Interviewer: The target is a DUF4065 domain-containing protein from Eubacteriales.

Target sequence: MYTVIDVAKYIILFCKEHGYSISNLKLQKLLYFVQAQFLLIRNQPAFKETIEAWDFGPVVPVAYQFFKFWGNAEIPSLVAEGAKEKILESDQAVMNEILEECAPYPASRLVEITHRQTPWREAYQKNRNNIITQMSIEEYFKNN

Starting nanobody, numbered sequentially: EVQLVESGGGLVQAGGSLRLSCVASGITDGIYYMAWYRQPPGNERDWVATINRLETLYADSVKGRFTVSRDNAKNTLYLQMNSLEPEDTATYYCWDRKRNIWGQGTLVTVSS

Structure prediction before any mutation:
């Protein structure tokens, strides 16, 4: 299990190495999918920090605040230096599997996709930051 | 090892429906990125539909008529085919992207 910041830096590095755009908004969606992958493949979370249902999909507030400096802009590659050293190689393979599927998508498409999935849809209430539980994520991705 | 077995093919009249199944055996971690392809008689194999963790995608020729779904409890991929046309006549194959394996196929014949 990792800190969400170490996972986020790994995701940023993955996107940079493959030529995909990466902003704070997109990063939040990719963190959600990485967490889902770990719950599905490892039966354990990748990180313990909470995920919340915001207007534009799932968000990890700890990671959101850490990367807020760049606003909606592209996150620079310098931020992700050394990210691979924090993640075990076997866990990198687990992360890469889901990132290959979702990282090519633009942020807006990932938002639309997450809006259709029950973990966000059932947690979301306007003007609330309800928690998306690990159980709801696991139940959705195991059954779908 | 892991094997994919398609079933549910057969002869059907135009306008009819069929449901194909693709059962994966030997799986321990689920079937998440799967696709259906078809090979019409005397032609190359064509992509039909894909399912992954994010969404389902369809070839233009089958949109609105075919639906792909997955049941991970049964390790089974489905293709519901409605409003079948003679052009849908083909051997249908399922494909598991993660393991890069194919089933042996199931023949669908649509008569006019």
């Amino acid at each position: 299990m990792y800190t969400v910041i170490d996972v986020a830096k790994y995701i940023i590095l993955f996107c940079k190495e493959h030529g995909y755009s990466i902003s704070n908004l997109k990063l939040q969606k990719l963190l959600y999918f990485v967490q889902a992958q770990f719950l599905l493949i490892r039966n354990q979370p990748a990180f313990k920090e909470t995920i919340e249902a915001w207007d534009f999909g799932p968000v990890v507030p700890v990671a959101y605040q850490f990367f807020k400096f760049w606003g909606n802009a592209e996150i620079p590659s310098l931020v992700a230096e050394g990210a691979k050293e924090k993640i075990l190689e076997s866990d990198q393979a687990v992360m890469n599997e889901i990132l290959e599927e979702c990282a090519p998508y633009p942020a807006s498409r990932l938002v639309e996709i997450t809006h259709r999935q029950t973990p966000w849809r059932e947690a979301y209430q306007k003007n609330r930051n309800n928690i998306i539980t690990q159980m709801s994520i696991e139940e959705y991705f195991k059954n779908n | 090892e892991v094997q994919l077995v398609e079933s549910g093919g057969g002869l059907v009249q135009a306008g009819g429906s069929l449901r194909l199944s693709c059962v994966a055996s030997g799986i321990t971690d689920g079937i998440y990125y799967m696709a259906w392809y078809r090979q019409p008689p005397g032609n190359e194999r064509d992509w039909v539909a894909t399912i992954n963790r994010l969404e389902t995608l369809y070839a233009d020729s089958v949109k609105g008529r075919f639906t792909v779904s997955r049941d991970n409890a049964k390790n089974t991929l489905y293709l519901q085919m409605n409003s079948l046309e003679p052009e849908d006549t083909a051997t249908y194959y399922c494909w598991d992207r993660k393991r890069n394996i194919w089933g042996q196929g199931t023949l669908v014949t649509v008569s006019s």

Designer: All structures and binding outcomes here are computed predictions, not measurements.

Interviewer: Round one changes the binder with Y32→I and Y33→L in CDR1, and L54→F in CDR2. The tyrosines touch target L40 and E101 respectively, while L54 rests against target F33, C102, Y105 and I113. What happens to binding?

Designer: It is predicted to become far weaker. No reliable pose emerges, so the contacts cannot tell us which change is responsible.

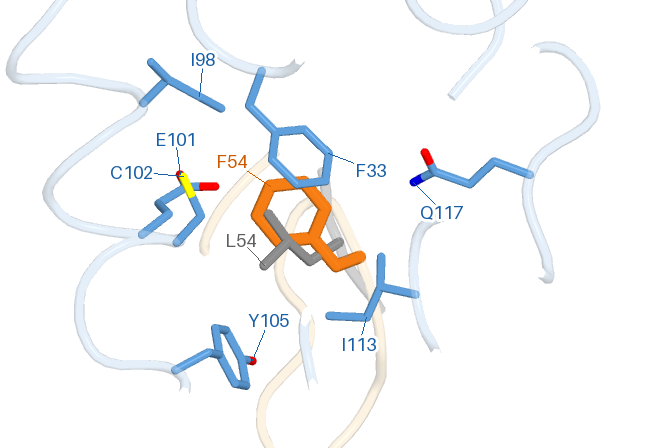
L54→F near target F33, C102 and Y105, with the old side chain gray, the new one orange and target residues blue. The close-ups each come from a single predicted structure, whose polar contacts are dashed; the text counts only contacts that most of the models share.

Interviewer: If we swap in Y33→D and R53→I, does the binder hold on differently? Y33 touches target E101. R53, in CDR2, forms a salt bridge with that glutamate, hydrogen-bonds to target Q37 and lies against I98 and F141.

Designer: Yes, its predicted hold is far weaker, with no dependable pose. Removing a positive charge and adding a negative one near target E101 may be unfavorable.

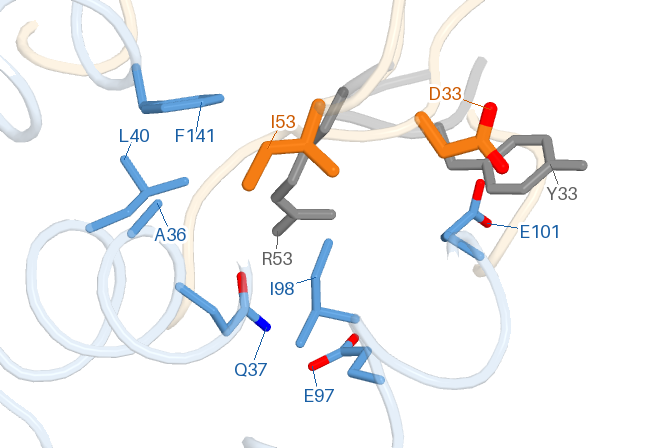
R53→I and Y33→D near target Q37, E97 and E101.

Interviewer: True or false: Y32→F with L54→N strengthens binding. The old residues touch target L40 and the patch around target F33, respectively.

Designer: False; predicted binding falls sharply and the placement is uncertain. Polar asparagine plausibly suits that greasy patch poorly, though the tyrosine's lost hydroxyl could also matter.

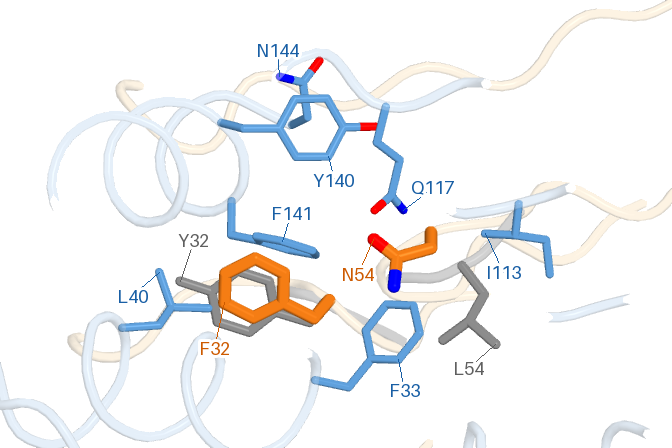
L54→N and Y32→F laid onto the earlier design's pose, near target F33, L40 and I113.

Interviewer: Rank R53→K with E55→L against the incumbent, still the starting design. R53 pairs with target E101, while E55 pairs with target R109 and hydrogen-bonds to Y105.

Designer: The variant is predicted to bind more strongly and becomes the incumbent. The pose shifts: K53 forms a salt bridge with target E97, and L55 nestles among target F33, E101, C102, Y105 and I113. Binder L54 gains target I98, while Y32 and Y33 lose their contacts. Burying another hydrophobic side chain may outweigh the lost polar bonds, but neither change is tested alone.

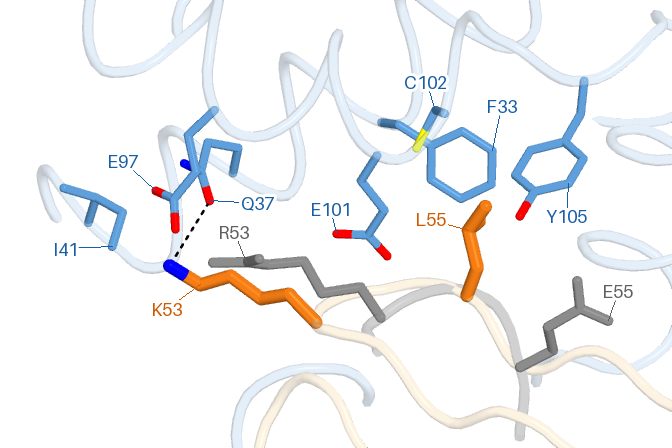
R53→K and E55→L near target F33, E97, E101 and Y105.

Interviewer: What do L54→Y and L55→N do to binding? L54 now contacts target F33, I98 and F141, and L55 occupies the neighboring patch.

Designer: Modelled binding becomes much weaker, without a trustworthy pose. Both changes put polar groups where leucines meet largely nonpolar surface, and tyrosine adds bulk, so either could be costly.

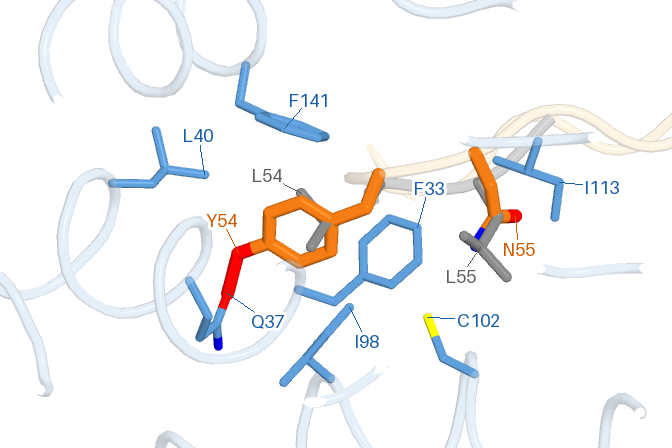
L54→Y and L55→N near target F33, I98, C102 and F141.

Interviewer: Does G30→R alter the hold? This CDR1 glycine has no stable contact with the target.

Designer: Yes, the predicted hold weakens. The arginine only grazes target L40, F141 and K142, and binder T56 loses its hydrogen bond to target R116. Why that bond goes is unclear.

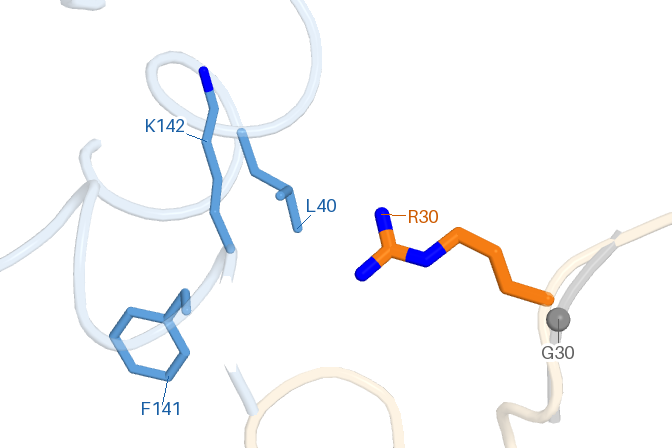
G30→R near target L40, F141 and K142.

Interviewer: True or false: N52→L with L55→R improves binding. N52, in CDR2, touches target E101, and L55 lies between target F33, Y105 and I113.

Designer: False; binding is computed to be far weaker, and no convincing pose forms. Arginine may be hard to bury in the leucine's site, particularly near target R109, though replacing N52 could contribute.

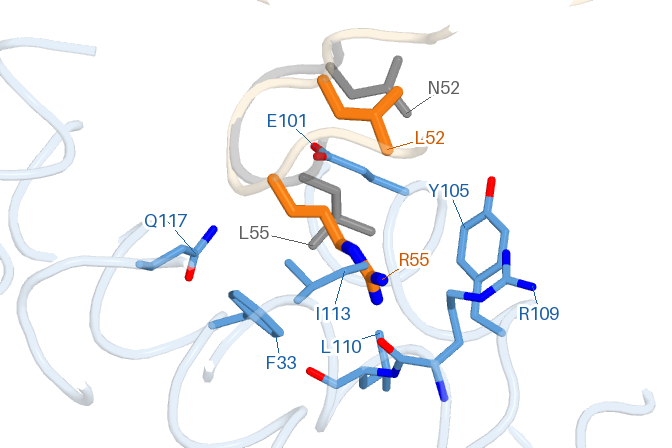
L55→R and N52→L laid onto the earlier design's pose, near target F33, E101, Y105 and R109.

Interviewer: Which binds more strongly, Y58→E or the incumbent? This CDR2 tyrosine just brushes target R116.

Designer: The incumbent, by prediction. E58 does form a salt bridge with target R116, but binder K53 loses contact with target I98. In this setting, the new charge pair apparently doesn't cover the costs of the swap.

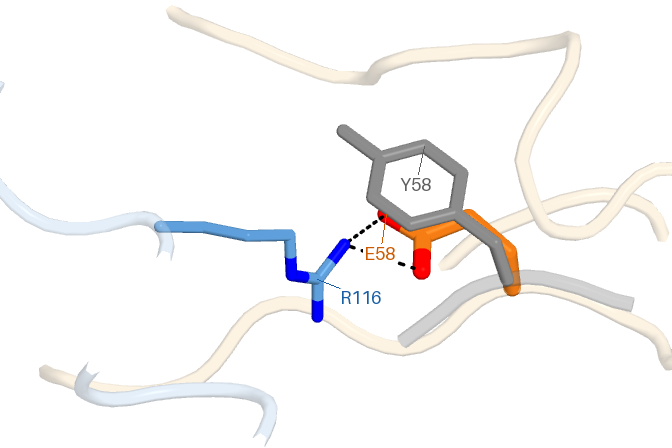
Y58→E near target R116.

Interviewer: What is the consequence of L54→M? The leucine sits against target F33, I98 and F141, with backbone hydrogen bonds to E101 and Q117.

Designer: Predicted binding becomes stronger, making this the incumbent. M54 keeps those contacts and also reaches target A36, Q37 and C102. Binder L55 gains target L110, and Y33 touches target E97. A longer, flexible, unbranched side chain probably fills this pocket more completely.

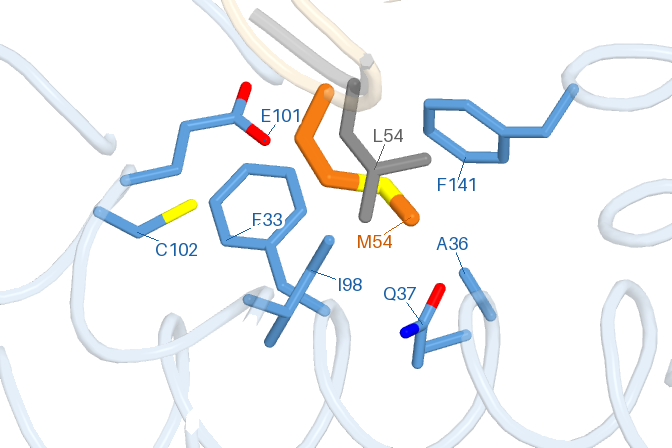
L54→M near target F33, A36, Q37, I98 and F141.

Interviewer: With N52→I and L57→F, does the binder hold differently? N52 touches target E101, and L57, also in CDR2, leans on target Y105.

Designer: Yes, it is expected to hold far less well, and its pose is unresolved. Both hydrophobic replacements of N52 accompany large drops, so the asparagine may support the loop, although neither round isolates it.

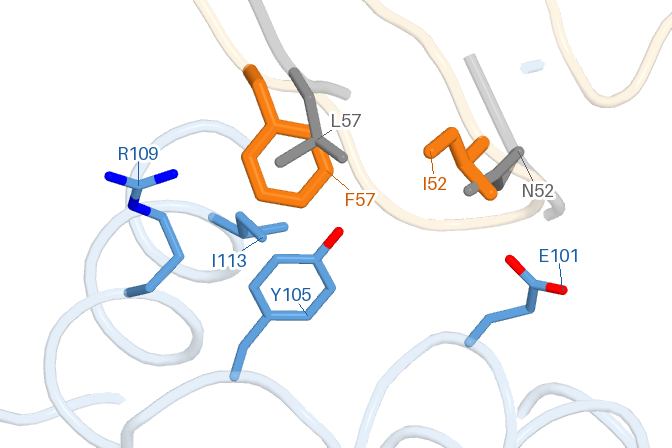
L57→F and N52→I near target E101, Y105 and R109.

Interviewer: True or false: T56→F, L57→M and Y58→E together strengthen binding. T56 hydrogen-bonds to target R116, L57 touches target Y105, and Y58 has no lasting contact here.

Designer: True, predicted binding improves, and the incumbent takes all three. F56 lies across target I113, R116 and Q117, M57 stays against Y105, and E58 pairs with R116. Framework residue N72 also gains a backbone hydrogen bond with target N143. The ring may cover the arginine's nonpolar stem while glutamate meets its charged tip. Since Y58→E alone scores worse earlier, its value seems to depend on its surroundings.

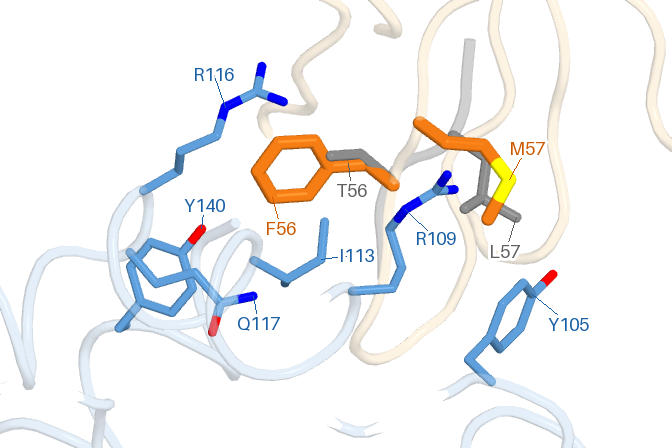
T56→F and L57→M near target Y105, I113, R116 and Q117.

Interviewer: Rank M54→F, L55→V and F56→L against the incumbent. M54 and L55 fill the adjoining sites around target F33, and F56 covers target I113, R116 and Q117.

Designer: The incumbent is predicted to bind far more strongly. F54 gains target L40 but loses C102, and the shorter V55 no longer reaches target F33 or L110. L56 gives up the ring's packing, showing just a backbone hydrogen bond with target R109. All three remain hydrophobic, which suggests that shape matters too.

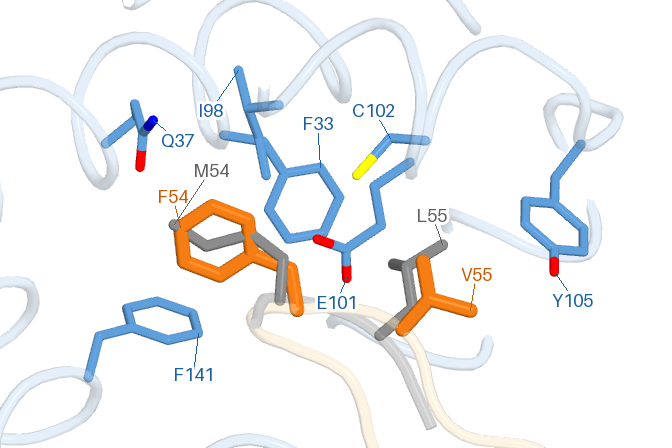
M54→F and L55→V near target F33, I98, C102 and Y105.

Interviewer: What do G30→R and the CDR3 change R97→S do? Neither old residue contacts the target consistently.

Designer: Very little; modelled binding is about the same, so the incumbent stays. R30 skims target L40, F141 and K142, and S97 makes no regular contact. Both seem peripheral in this pose.

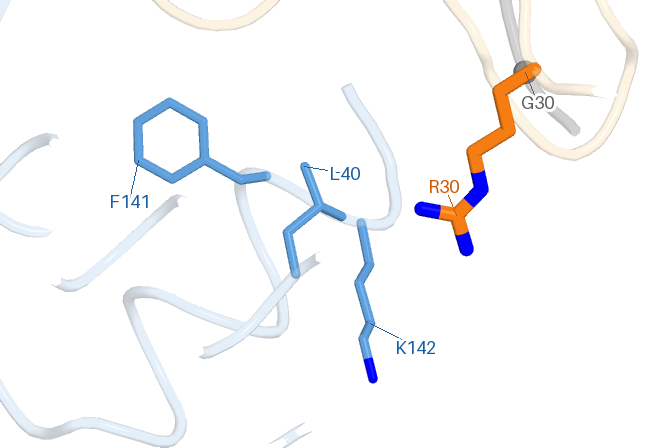
G30→R near target L40, F141 and K142.

Interviewer: If we swap in E58→D, does the hold change? E58 forms the salt bridge with target R116.

Designer: Yes, it loosens in the prediction. D58 hardly reaches the arginine. Aspartate keeps the charge but is one carbon shorter, probably too short to pair well.

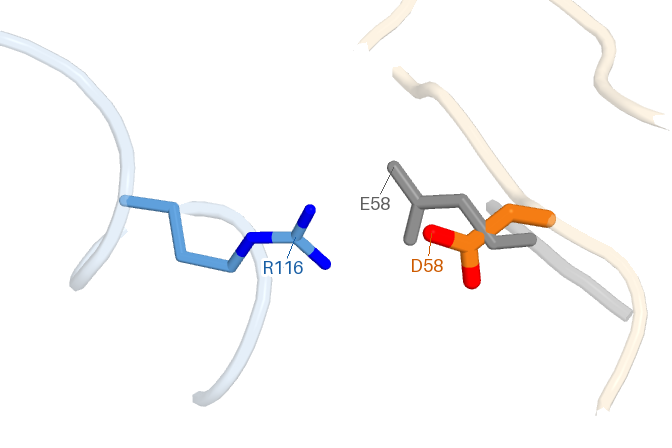
E58→D near target R116.

Interviewer: True or false: M57→F with E58→T strengthens binding. M57 rests on target Y105, and E58 pairs with target R116.

Designer: False; predicted binding is essentially unchanged, and the incumbent remains. F57 touches both target Y105 and R109, while T58 loses the salt bridge. Extra packing may offset that loss. The ring's acceptability here also adds to the suspicion that N52→I explains the earlier drop.

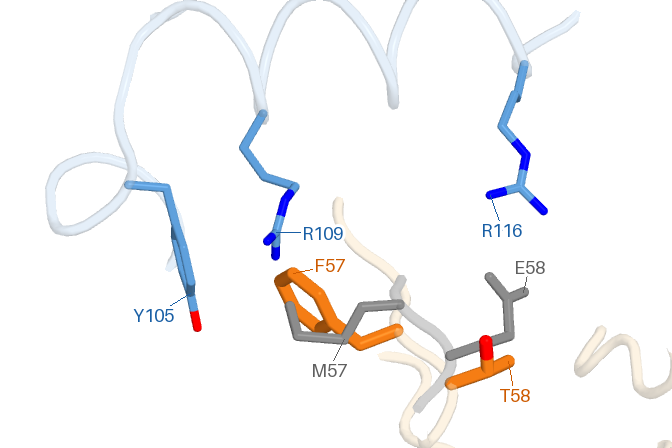
M57→F and E58→T near target Y105, R109 and R116.

Interviewer: How do Y33→H, K53→Q and F56→D rank against the incumbent? Y33 now hydrogen-bonds to target E97, K53 pairs with that glutamate and touches target L40 and I98, and F56 lies over target I113, R116 and Q117.

Designer: The incumbent is far stronger in the prediction. H33 only brushes target E101, and Q53 hydrogen-bonds to target Q37, leaving E97 without either partner. D56 forms a salt bridge with target R116, and E58 gains one with R109, but the ring's packing is gone and M54 loses target C102. The new charge pairs apparently cannot replace what is lost.

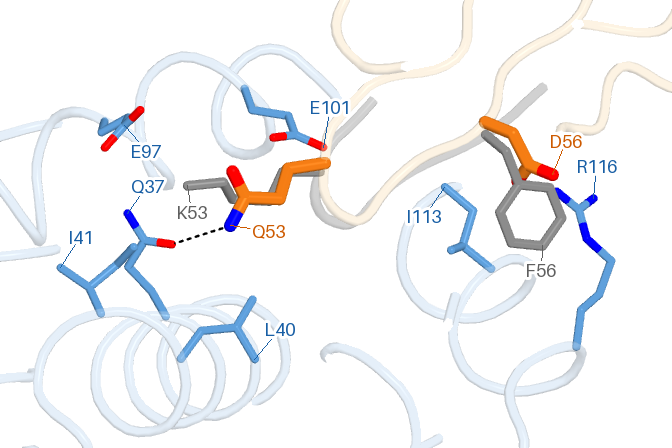
K53→Q and F56→D near target Q37, E97, I113 and R116.

Interviewer: What does G30→R alone do to this incumbent? The glycine still has no stable target contact.

Designer: Predicted binding stays about the same, so the glycine remains. R30 touches target K142 and hydrogen-bonds to its backbone, but this seemingly peripheral contact brings no clear benefit.

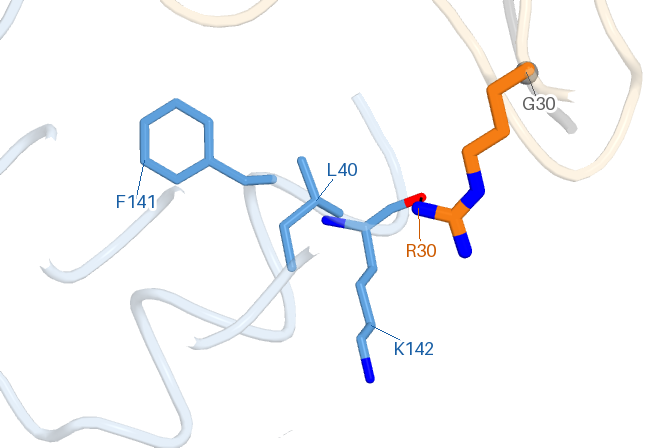
G30→R near target L40, F141 and K142.

Interviewer: Which design comes out best overall?

Designer: The one carrying R53→K, L54→M, E55→L, T56→F, L57→M and Y58→E, all in CDR2. It is predicted to bind far better than the start, with a confidently modelled interface.

Final sequence: EVQLVESGGGLVQAGGSLRLSCVASGITDGIYYMAWYRQPPGNERDWVATINKMLFMEADSVKGRFTVSRDNAKNTLYLQMNSLEPEDTATYYCWDRKRNIWGQGTLVTVSS

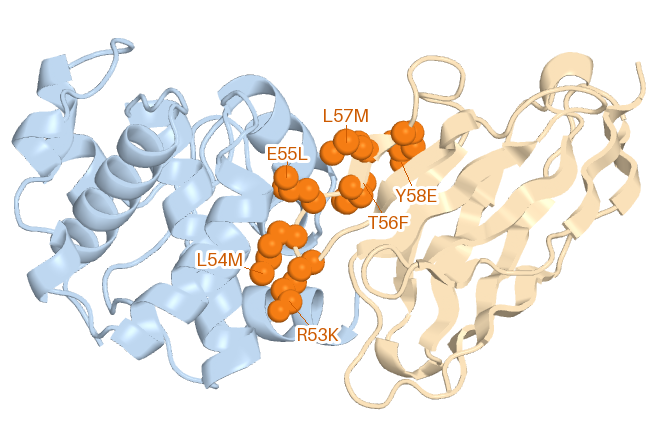
The whole final complex, with the target pale blue, the binder pale orange and side chains that differ from the start as orange spheres.

Interviewer: What does this target want from a binder?

Designer: The predictions favor a hydrophobic CDR2 center flanked by charges. Binder position 54 suits flexible methionine among target F33, A36, I98 and F141. Position 55 suits leucine against target C102, Y105, L110 and I113, and position 56 an aromatic ring over target I113, R116 and Q117. Position 57 appears to accept several hydrophobic shapes against target Y105.

On the flanks, they favor K53 and Y33 facing target E97, and N52 beside target E101. With F56 and M57 present, glutamate at 58 suits target R116 better than aspartate, though that bridge is not indispensable. In the framework, K63 pairs with target E112, while R70 and N72 hydrogen-bond to the target's C-terminal backbone.

They disfavor aromatic or polar residues at 54, polar or smaller ones at 55, hydrophobic ones at 52, and giving up the charge at 53 or the ring at 56, though those lessons come from combined changes. Arginine at 30 offers no predicted gain, and an added salt bridge is no guarantee of one.